User: The target is the gammaproteobacterial cytoplasmic protein USSDB7A.

Target sequence: MAIYIEYDGIEGDVTADGYAKHFAVEDFSFGVGRAISMESGNMANRESTRPSLSEVVVTKELDKSSASLFSQSVTGTKGTTVKIKFVRTGEKKIEKYLELELKNVLVSSYSVTANSEGMPTESLSLSYTEVLVSHFVFDGANANGTPYRHAYSLEKGKSV

Starting minibinder: SRALLRFFRGALEQMLEQFEETGNRAATLRFARRLRRMLERMRRPDRRFLRITERMIRFVKSERAFRRFARAALRELRREERRQ

Predicted complex (target, then binder):
């Protein structure tokens, strides 16, 4: 299993078939939260705050993309599209079973951790205004899986 | 390490390219200071990379000195990178 990222304008070291110029990540995190009222006797019994989507946080080894990602964290002002692709080895080819497409992405943080024991690693956070989640089911109907999608826009504060 | 050398060389290239394109000393200084902080936070900071970065910070006041030093540093780093 692997996680590959296609970052518009930034190339990494991945050479796997169909994923050239992506960069590989080791860890991925993404979450959604909101506060829901629990006060007794309140007229709006289940009121909630607007959902907050976390920034995407990834951890990876340093590679060809790293200096450009650092540069984006310091000087980047124009958002771009980023696709995060979750893949596994299938019977005939690499199968993508999940994809997050992030719109208007800026690198909000970047750090490098190095120690004496292993390869230097980097951690970065991605800010975005919209996310599209695509799940692909491999049931024989489509060679690349049957997609099931859901999108949310932070600009609109709702599902799209 | 080899990966860190490649990263540092790339970061200097980005910094120099941005400086030459914009002439913006404040932005370049911010870039260099962020690079320094990141290097300092490493468990075993590379003293040479820190020295180079600190000199870049000092030279930002003079476009000519900055470019000359940056290019010399990049030549050395590229040579070292090829040996590895």
């Amino acid at each position: 299993m692997a996680i590959y990222i296609e970052y518009d304008g930034i190339e990494g070291d991945v050479t796997a078939d169909g994923y050239a110029k992506h960069f590989a990540v080791e860890d991925f995190s993404f979450g959604v939260g909101r506060a829901i009222s629990m006060e007794s006797g309140n007229m709006a019994n289940r009121e909630s705050t607007r959902p907050s989507l976390s920034e995407v946080v990834v951890t990876k080894e340093l590679d060809k993309s790293s200096a450009s990602l650092f540069s984006q964290s310091v000087t980047g002002t124009k958002g771009t599209t980023v696709k995060i692709k979750f893949v596994r080895t299938g019977e005939k080819k690499i199968e993508k079973y999940l994809e997050l497409e992030l719109k208007n992405v800026l690198v909000s943080s970047y750090s490098v951790t190095a120690n004496s024991e292993g390869m230097p690693t980097e951690s970065l956070s991605l800010s975005y205004t919209e996310v599209l989640v695509s799940h692909f089911v491999f049931d024989g109907a489509n060679a690349n899986g049957t997609p099931y999608r859901h999108a949310y826009s932070l600009e609109k504060g709702k599902s799209v | 390490s080899r990966a860190l050398l490649r990263f540092f060389r790339g970061a200097l290239e980005q910094m120099l390219e941005q400086f030459e394109e914009t002439g913006n000393r404040a932005a370049t200084l911010r870039f260099a200071r962020r690079l320094r902080r990141m290097l300092e936070r490493m468990r075993r900071p590379d003293r040479r990379f820190l020295r180079i970065t600190e000199r870049m910070i000092r030279f930002v006041k003079s476009e000519r000195a900055f470019r000359r030093f940056a290019r010399a540093a990049l030549r050395e780093l590229r040579r070292e990178e090829r040996r590895q």

Advisor: All structures and effects on binding here are computed predictions, not measurements.

User: In the starting binder, Arg36 has no stable target contact, and Met38 rests against target Phe70, Tyr110 and Val112. Does R36H+M38N weaken the interaction?

Advisor: No, it is predicted to tighten, and this mutant becomes the reference for further edits. His36 stays off the interface, while Asn38 hydrogen-bonds to the backbone of target Val112. A short amide may suit this strand's available backbone, though neither edit is tested alone.

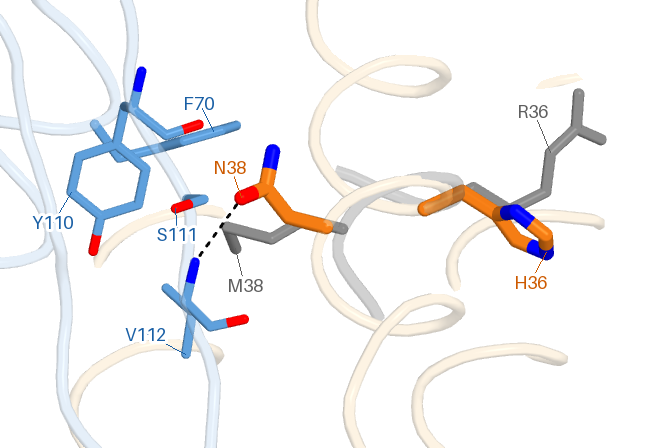
R36H+M38N with target Phe70, Tyr110 and Val112, showing old side chains in gray, new ones in orange and target residues in blue. Only one of the repeated predictions is pictured each time, with dashes for its possible hydrogen bonds; only those that persist from model to model count as bonds in the text.

User: Binder Ser1 grazes target Pro120, and Gly10, in the binder's first helix, grazes target Ala67. Can S1Y+G10W be regarded as beneficial?

Advisor: No, it is predicted to be very detrimental. No reliable bound arrangement emerges; tryptophan may need more room than glycine's site offers.

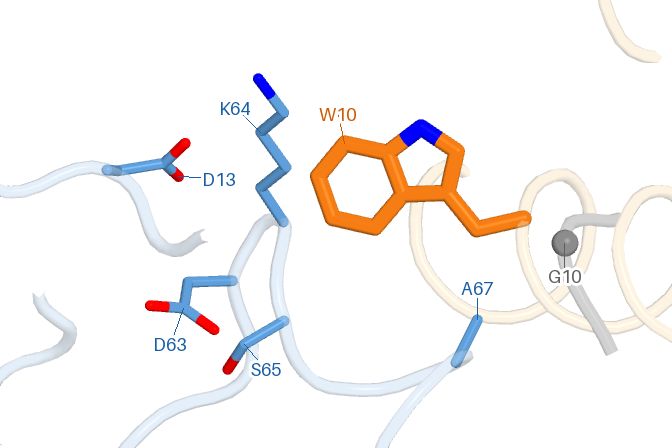
G10W with target Asp63, Lys64 and Ala67.

User: Binder Leu4 brushes target Leu62 and Pro120, and the binder's loop residue Arg43 brushes target Ala114 through Ser116. Might L4Y+R43Y bind more poorly?

Advisor: Yes, far poorer binding is expected. The binder's placement becomes uncertain, so crowding by either ring is only a guess.

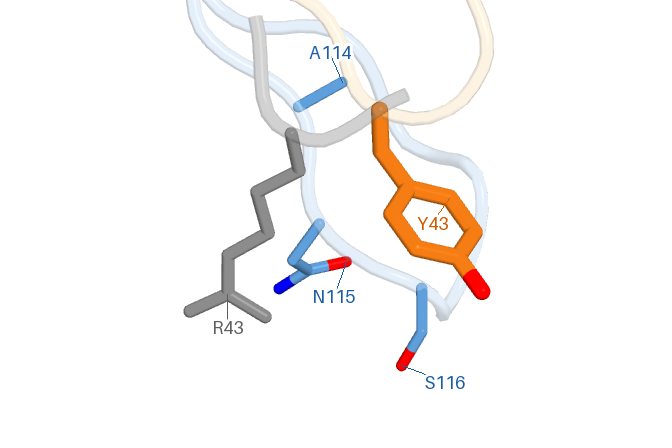
R43Y with target Ala114, Asn115 and Ser116.

User: Near Leu4, binder Phe7 nestles among target Leu62, Ser66, Ala67, Phe70, Tyr110 and Val112. Does L4W+F7N weaken the interaction?

Advisor: Yes, the predicted interaction weakens sharply, leaving no dependable complex. Asparagine probably cannot fill this largely hydrophobic site, and the bulky tryptophan may also interfere.

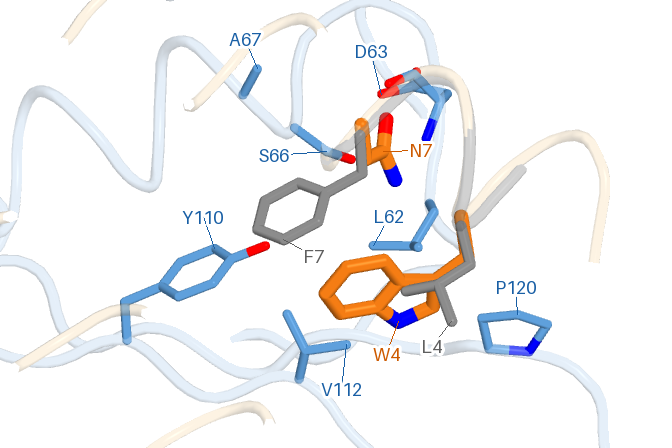
L4W+F7N laid onto the reference pose, with target Leu62, Tyr110 and Pro120.

User: Binder Gly10 sits beside target Ala67, and binder Gln14, one turn along, hydrogen-bonds to target Ser68 and Ser71. Can G10E+Q14L be considered beneficial?

Advisor: Yes, it is predicted to be beneficial, and both edits join the reference. Glu10 only skims target Lys64 and Ala67, while Leu14 settles against that alanine. Nonpolar packing may outweigh losing the hydrogen bonds and the contacts of binder Gln18 and Phe31 with target Thr75, but Glu10 could contribute too.

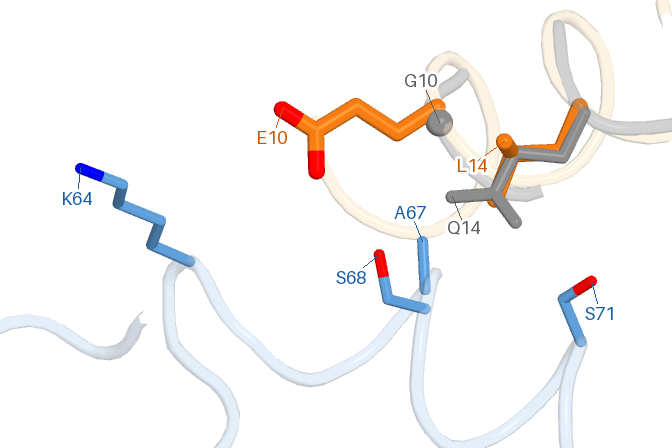
G10E+Q14L with target Lys64, Ala67, Ser68 and Ser71.

User: Phe31, in the binder's second helix, covers target Phe70, Ser71 and Val74; Met42, in the following loop, meets target Val112. Might F31M+M42W bind more poorly?

Advisor: Yes, much poorer binding is expected. Met31 keeps those partners and adds target Thr75, while Trp42 contacts target Val112 and Thr113 and hydrogen-bonds to the valine's backbone. Binder Gln18 loses a hydrogen bond to target Ser71, but the contacts hardly explain so large a decline.

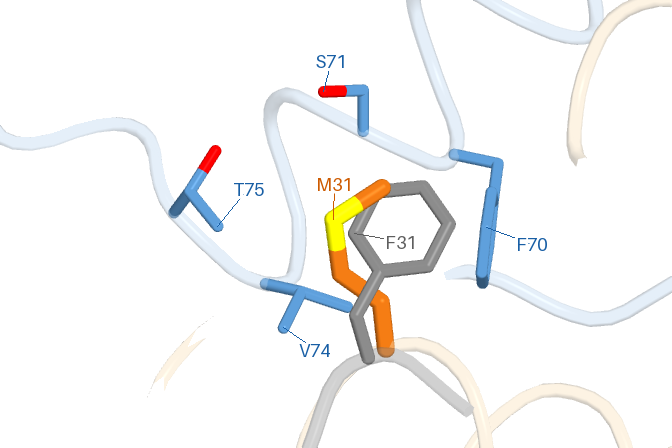
F31M with target Phe70, Ser71, Val74 and Thr75.

User: Binder Arg37 and Asp46 make no lasting target contact. Does R37D+D46N weaken the interaction?

Advisor: No, the predicted interaction is essentially unaffected, so the reference stays. Neither new residue engages the target, which probably explains why the charge changes are tolerated.

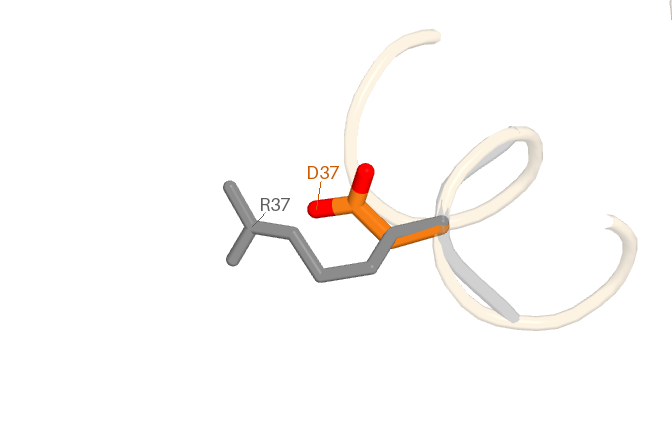
R37D, with no target residue near enough to draw.

User: Binder Leu4 lightly touches target Leu62 and Pro120, and binder Leu35 leans on target Phe70. Can L4R+L35F be regarded as beneficial?

Advisor: No, it is modelled as strongly detrimental, without a trustworthy placement. Charge beside nonpolar residues, or crowding at target Phe70, could be responsible.

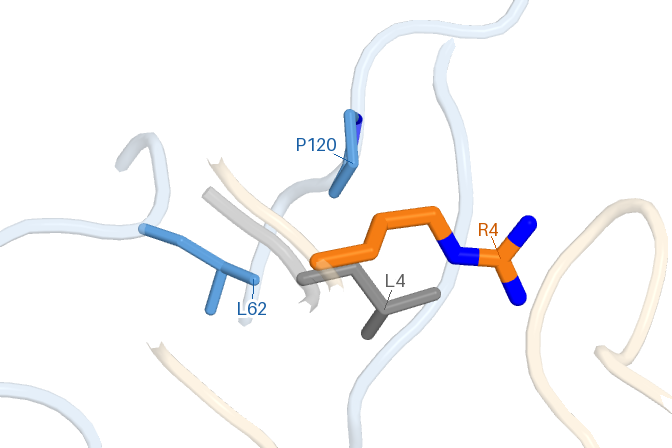
L4R laid onto the reference pose, with target Leu62 and Pro120.

User: Binder Gln18 hydrogen-bonds to target Ser71, and binder Met42 touches target Val112. Might Q18Y+M42Y bind more poorly?

Advisor: Yes, poorer binding is expected. Tyr18 lies against target Thr75, and Tyr42 against target Val112 and Pro120. The added packing may not repay the lost hydrogen bond, or the loop may accommodate a ring badly.

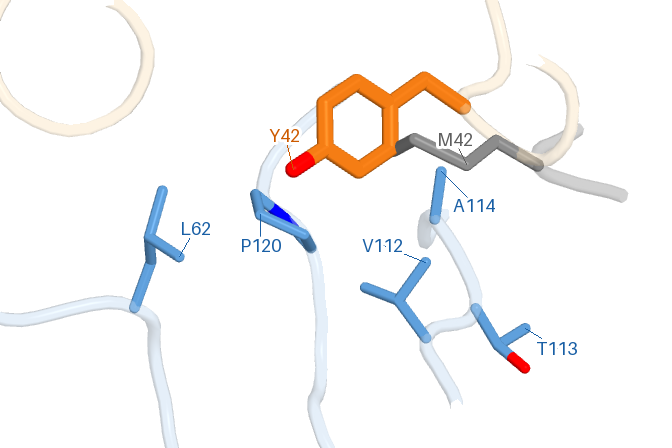
M42Y with target Val112, Thr113 and Pro120.

User: Binder Arg43 now hydrogen-bonds to the backbone of target Asn115, while Leu74, in the binder's fourth helix, is off the interface. Does R43P+L74I weaken the interaction?

Advisor: No, the modelled interaction tightens, and both edits enter the reference. Pro43 trades the hydrogen bond for packing against target Ala114 and may stiffen the loop. Ile74 makes no stable target contact, though an indirect contribution remains possible.

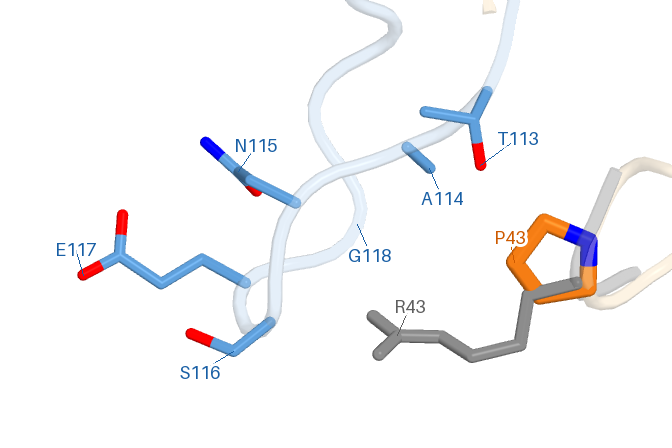
R43P with target Thr113, Ala114 and Asn115.

User: Binder Leu4 now rests on target Leu62, and binder Leu14 on target Ala67. Can L4E+L14F be considered beneficial?

Advisor: No, a large loss is predicted. Glu4 only grazes target Leu62 and Pro120, Phe14 shifts to target Ser71 and Thr75, and binder Gln18 loses its hydrogen bond. Binder Phe7 also leaves target Leu62, suggesting that the first helix sits less snugly.

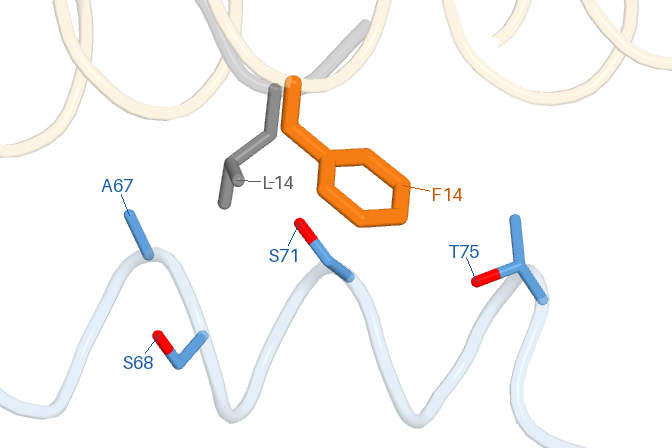
L14F with target Ala67, Ser71 and Thr75.

User: Binder Phe7 contacts target Leu62, Ser66, Ala67, Phe70 and Tyr110, sharing the alanine with binder Leu14. Might F7Q+L14F bind more poorly?

Advisor: Yes, far poorer binding is expected, with no well-defined complex. Again an amide seems a poor substitute for the ring at position 7, although Phe14 may share the blame.

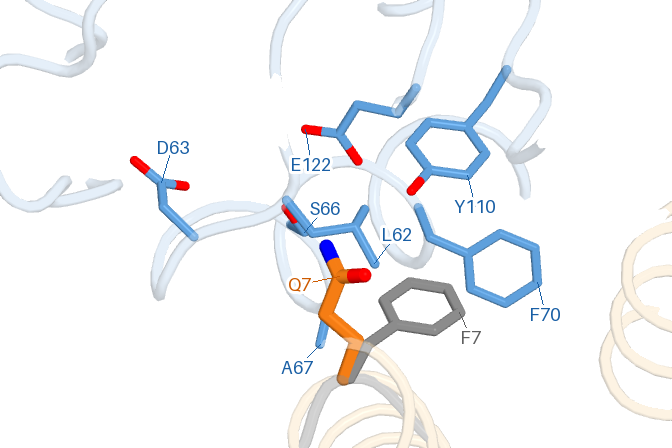
F7Q laid onto the reference pose, with target Leu62, Phe70 and Tyr110.

User: Binder Leu14 and Pro43 touch target Ala67 and Ala114, respectively. Does L14F+P43L weaken the interaction?

Advisor: Yes, it greatly weakens the predicted interaction. Phe14 moves onto target Ser68 and Ser71, Leu43 scarcely reaches target Ala114, and binder Gln18 again loses its hydrogen bond. The ring may displace that glutamine while the loop loosens.

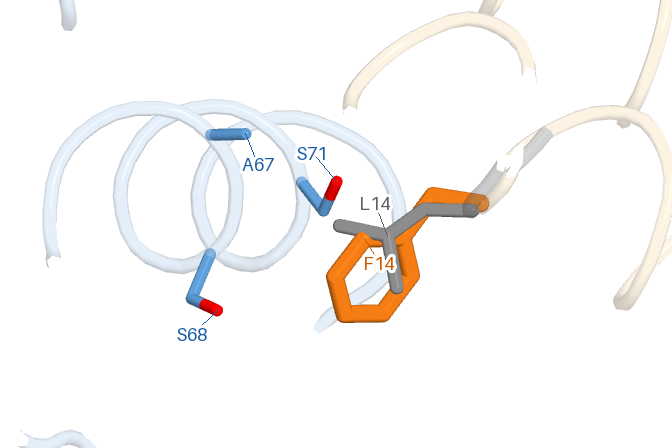
L14F with target Ala67, Ser68 and Ser71.

User: Binder Ala11 skims target Ala67 and Phe70, and binder Phe31 spans target Phe70, Ser71, Val74 and Thr75. Can A11E+F31E be regarded as beneficial?

Advisor: No, it is predicted to be highly detrimental, and the binder finds no convincing position. Burying carboxylates against this mostly nonpolar helix face is probably costly.

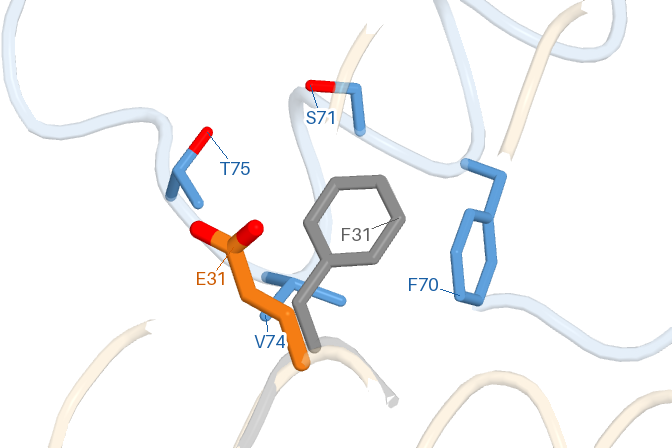
F31E laid onto the reference pose, with target Phe70, Val74 and Thr75.

User: Binder Phe31 and Leu35 both press against target Phe70. Might F31Y+L35W bind more poorly?

Advisor: Yes, much poorer binding is expected. The complex is too uncertain to assign contacts, but the shared space may not admit larger side chains.

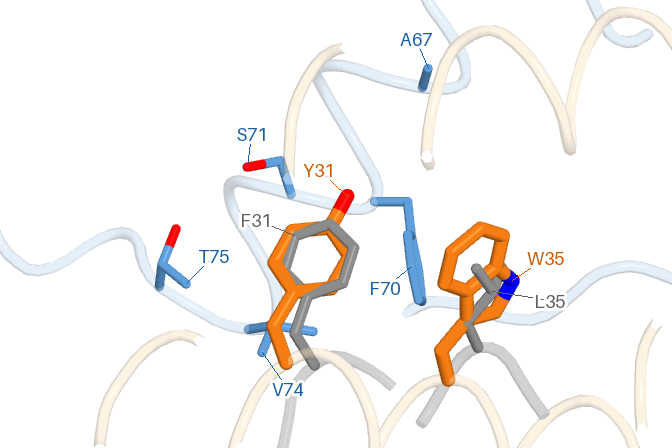
F31Y+L35W with target Phe70, Ser71 and Val74.

User: Binder Arg30 just reaches target Val74, and binder Leu35 contacts target Phe70. Does R30M+L35A weaken the interaction?

Advisor: Yes, the computed interaction weakens greatly. Met30 lies against target Val74 and Ala35 still meets target Phe70, but binder Asn38 loses both its hydrogen bond and its packing with target Val112. Leucine's bulk may help seat the second helix.

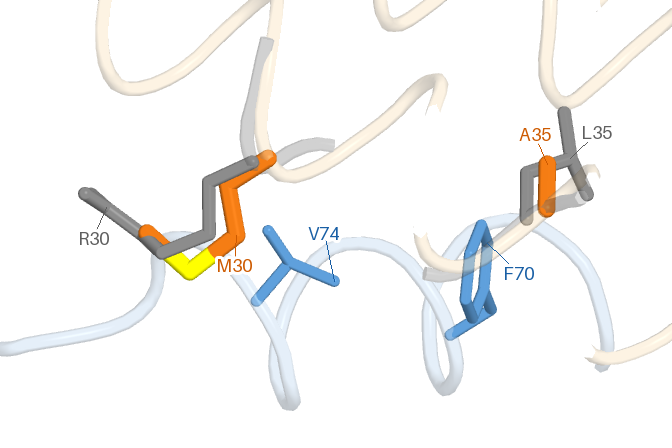
R30M+L35A with target Phe70 and Val74.

User: Binder Ala3 grazes target Leu62, and binder Met42 now rests on target Thr113. Can A3L+M42F be considered beneficial?

Advisor: No, it is predicted to be very detrimental. Leu3 meets target Leu62, and Phe42 spreads over target Val112 through Ala114, while binder Pro43 loses that alanine. The ring may displace the proline, though the contacts leave the size of the loss unexplained.

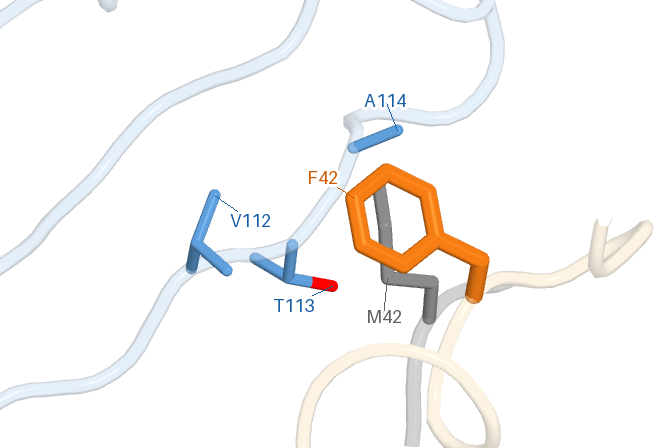
M42F with target Val112, Thr113 and Ala114.

User: Binder Asn38 hydrogen-bonds to the backbone of target Val112, and binder Pro43 touches target Ala114. Might N38M+P43R bind more poorly?

Advisor: Yes, poorer binding is expected. Met38 contacts target Phe70 and Tyr110 through Val112 without the hydrogen bond, and Arg43 only brushes target Ala114. Because binder His36 and Ile74 remain, this reversal supports Asn38, Pro43 or both, without separating them.

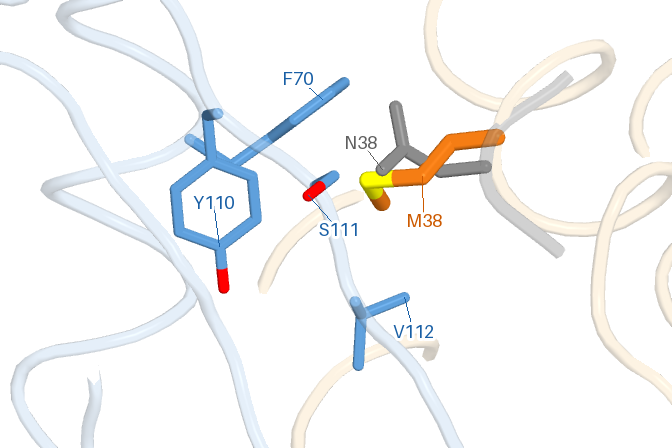
N38M with target Phe70, Tyr110, Ser111 and Val112.

User: Which design is best overall?

Advisor: The reference carrying G10E+Q14L+R36H+M38N+R43P+L74I is predicted to bind far better than the start, with a confidently modelled interface.

Its sequence: SRALLRFFREALELMLEQFEETGNRAATLRFARRLHRNLERMPRPDRRFLRITERMIRFVKSERAFRRFARAAIRELRREERRQ

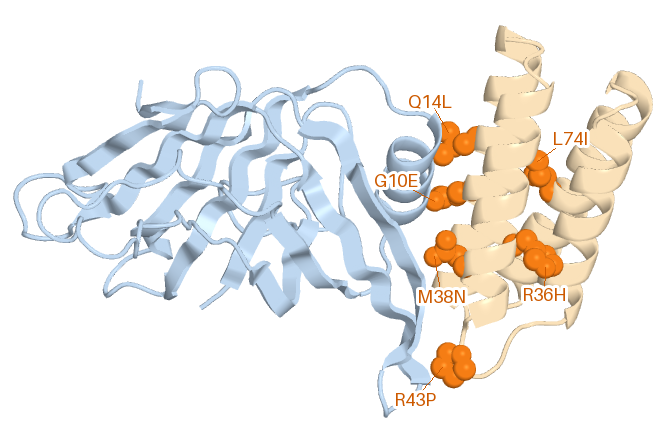
The final complex, with the target pale blue, the binder pale orange and side chains differing from the start as orange spheres.

User: What does this target want from a binder?

Advisor: The predictions favor closely fitted hydrophobic side chains around target Phe70, supplied by binder Phe7, Phe31 and Leu35, with Arg34 alongside. Leucines at binder positions 4 and 14 extend that surface to target Leu62 and Ala67. Amides suit binder positions 18 and 38, hydrogen-bonding to target Ser71 and the backbone of target Val112. In the binder's loop, flexible Met42 and rigid Pro43 follow target Thr113 and Ala114.

They disfavor polar replacements for binder Phe7, charge at 4 or 31, aromatic rings at 4, 14 or 42, and resizing Phe31 or Leu35. These edits come in pairs, so each preference is an inference, but extra contacts alone do not ensure better predicted binding.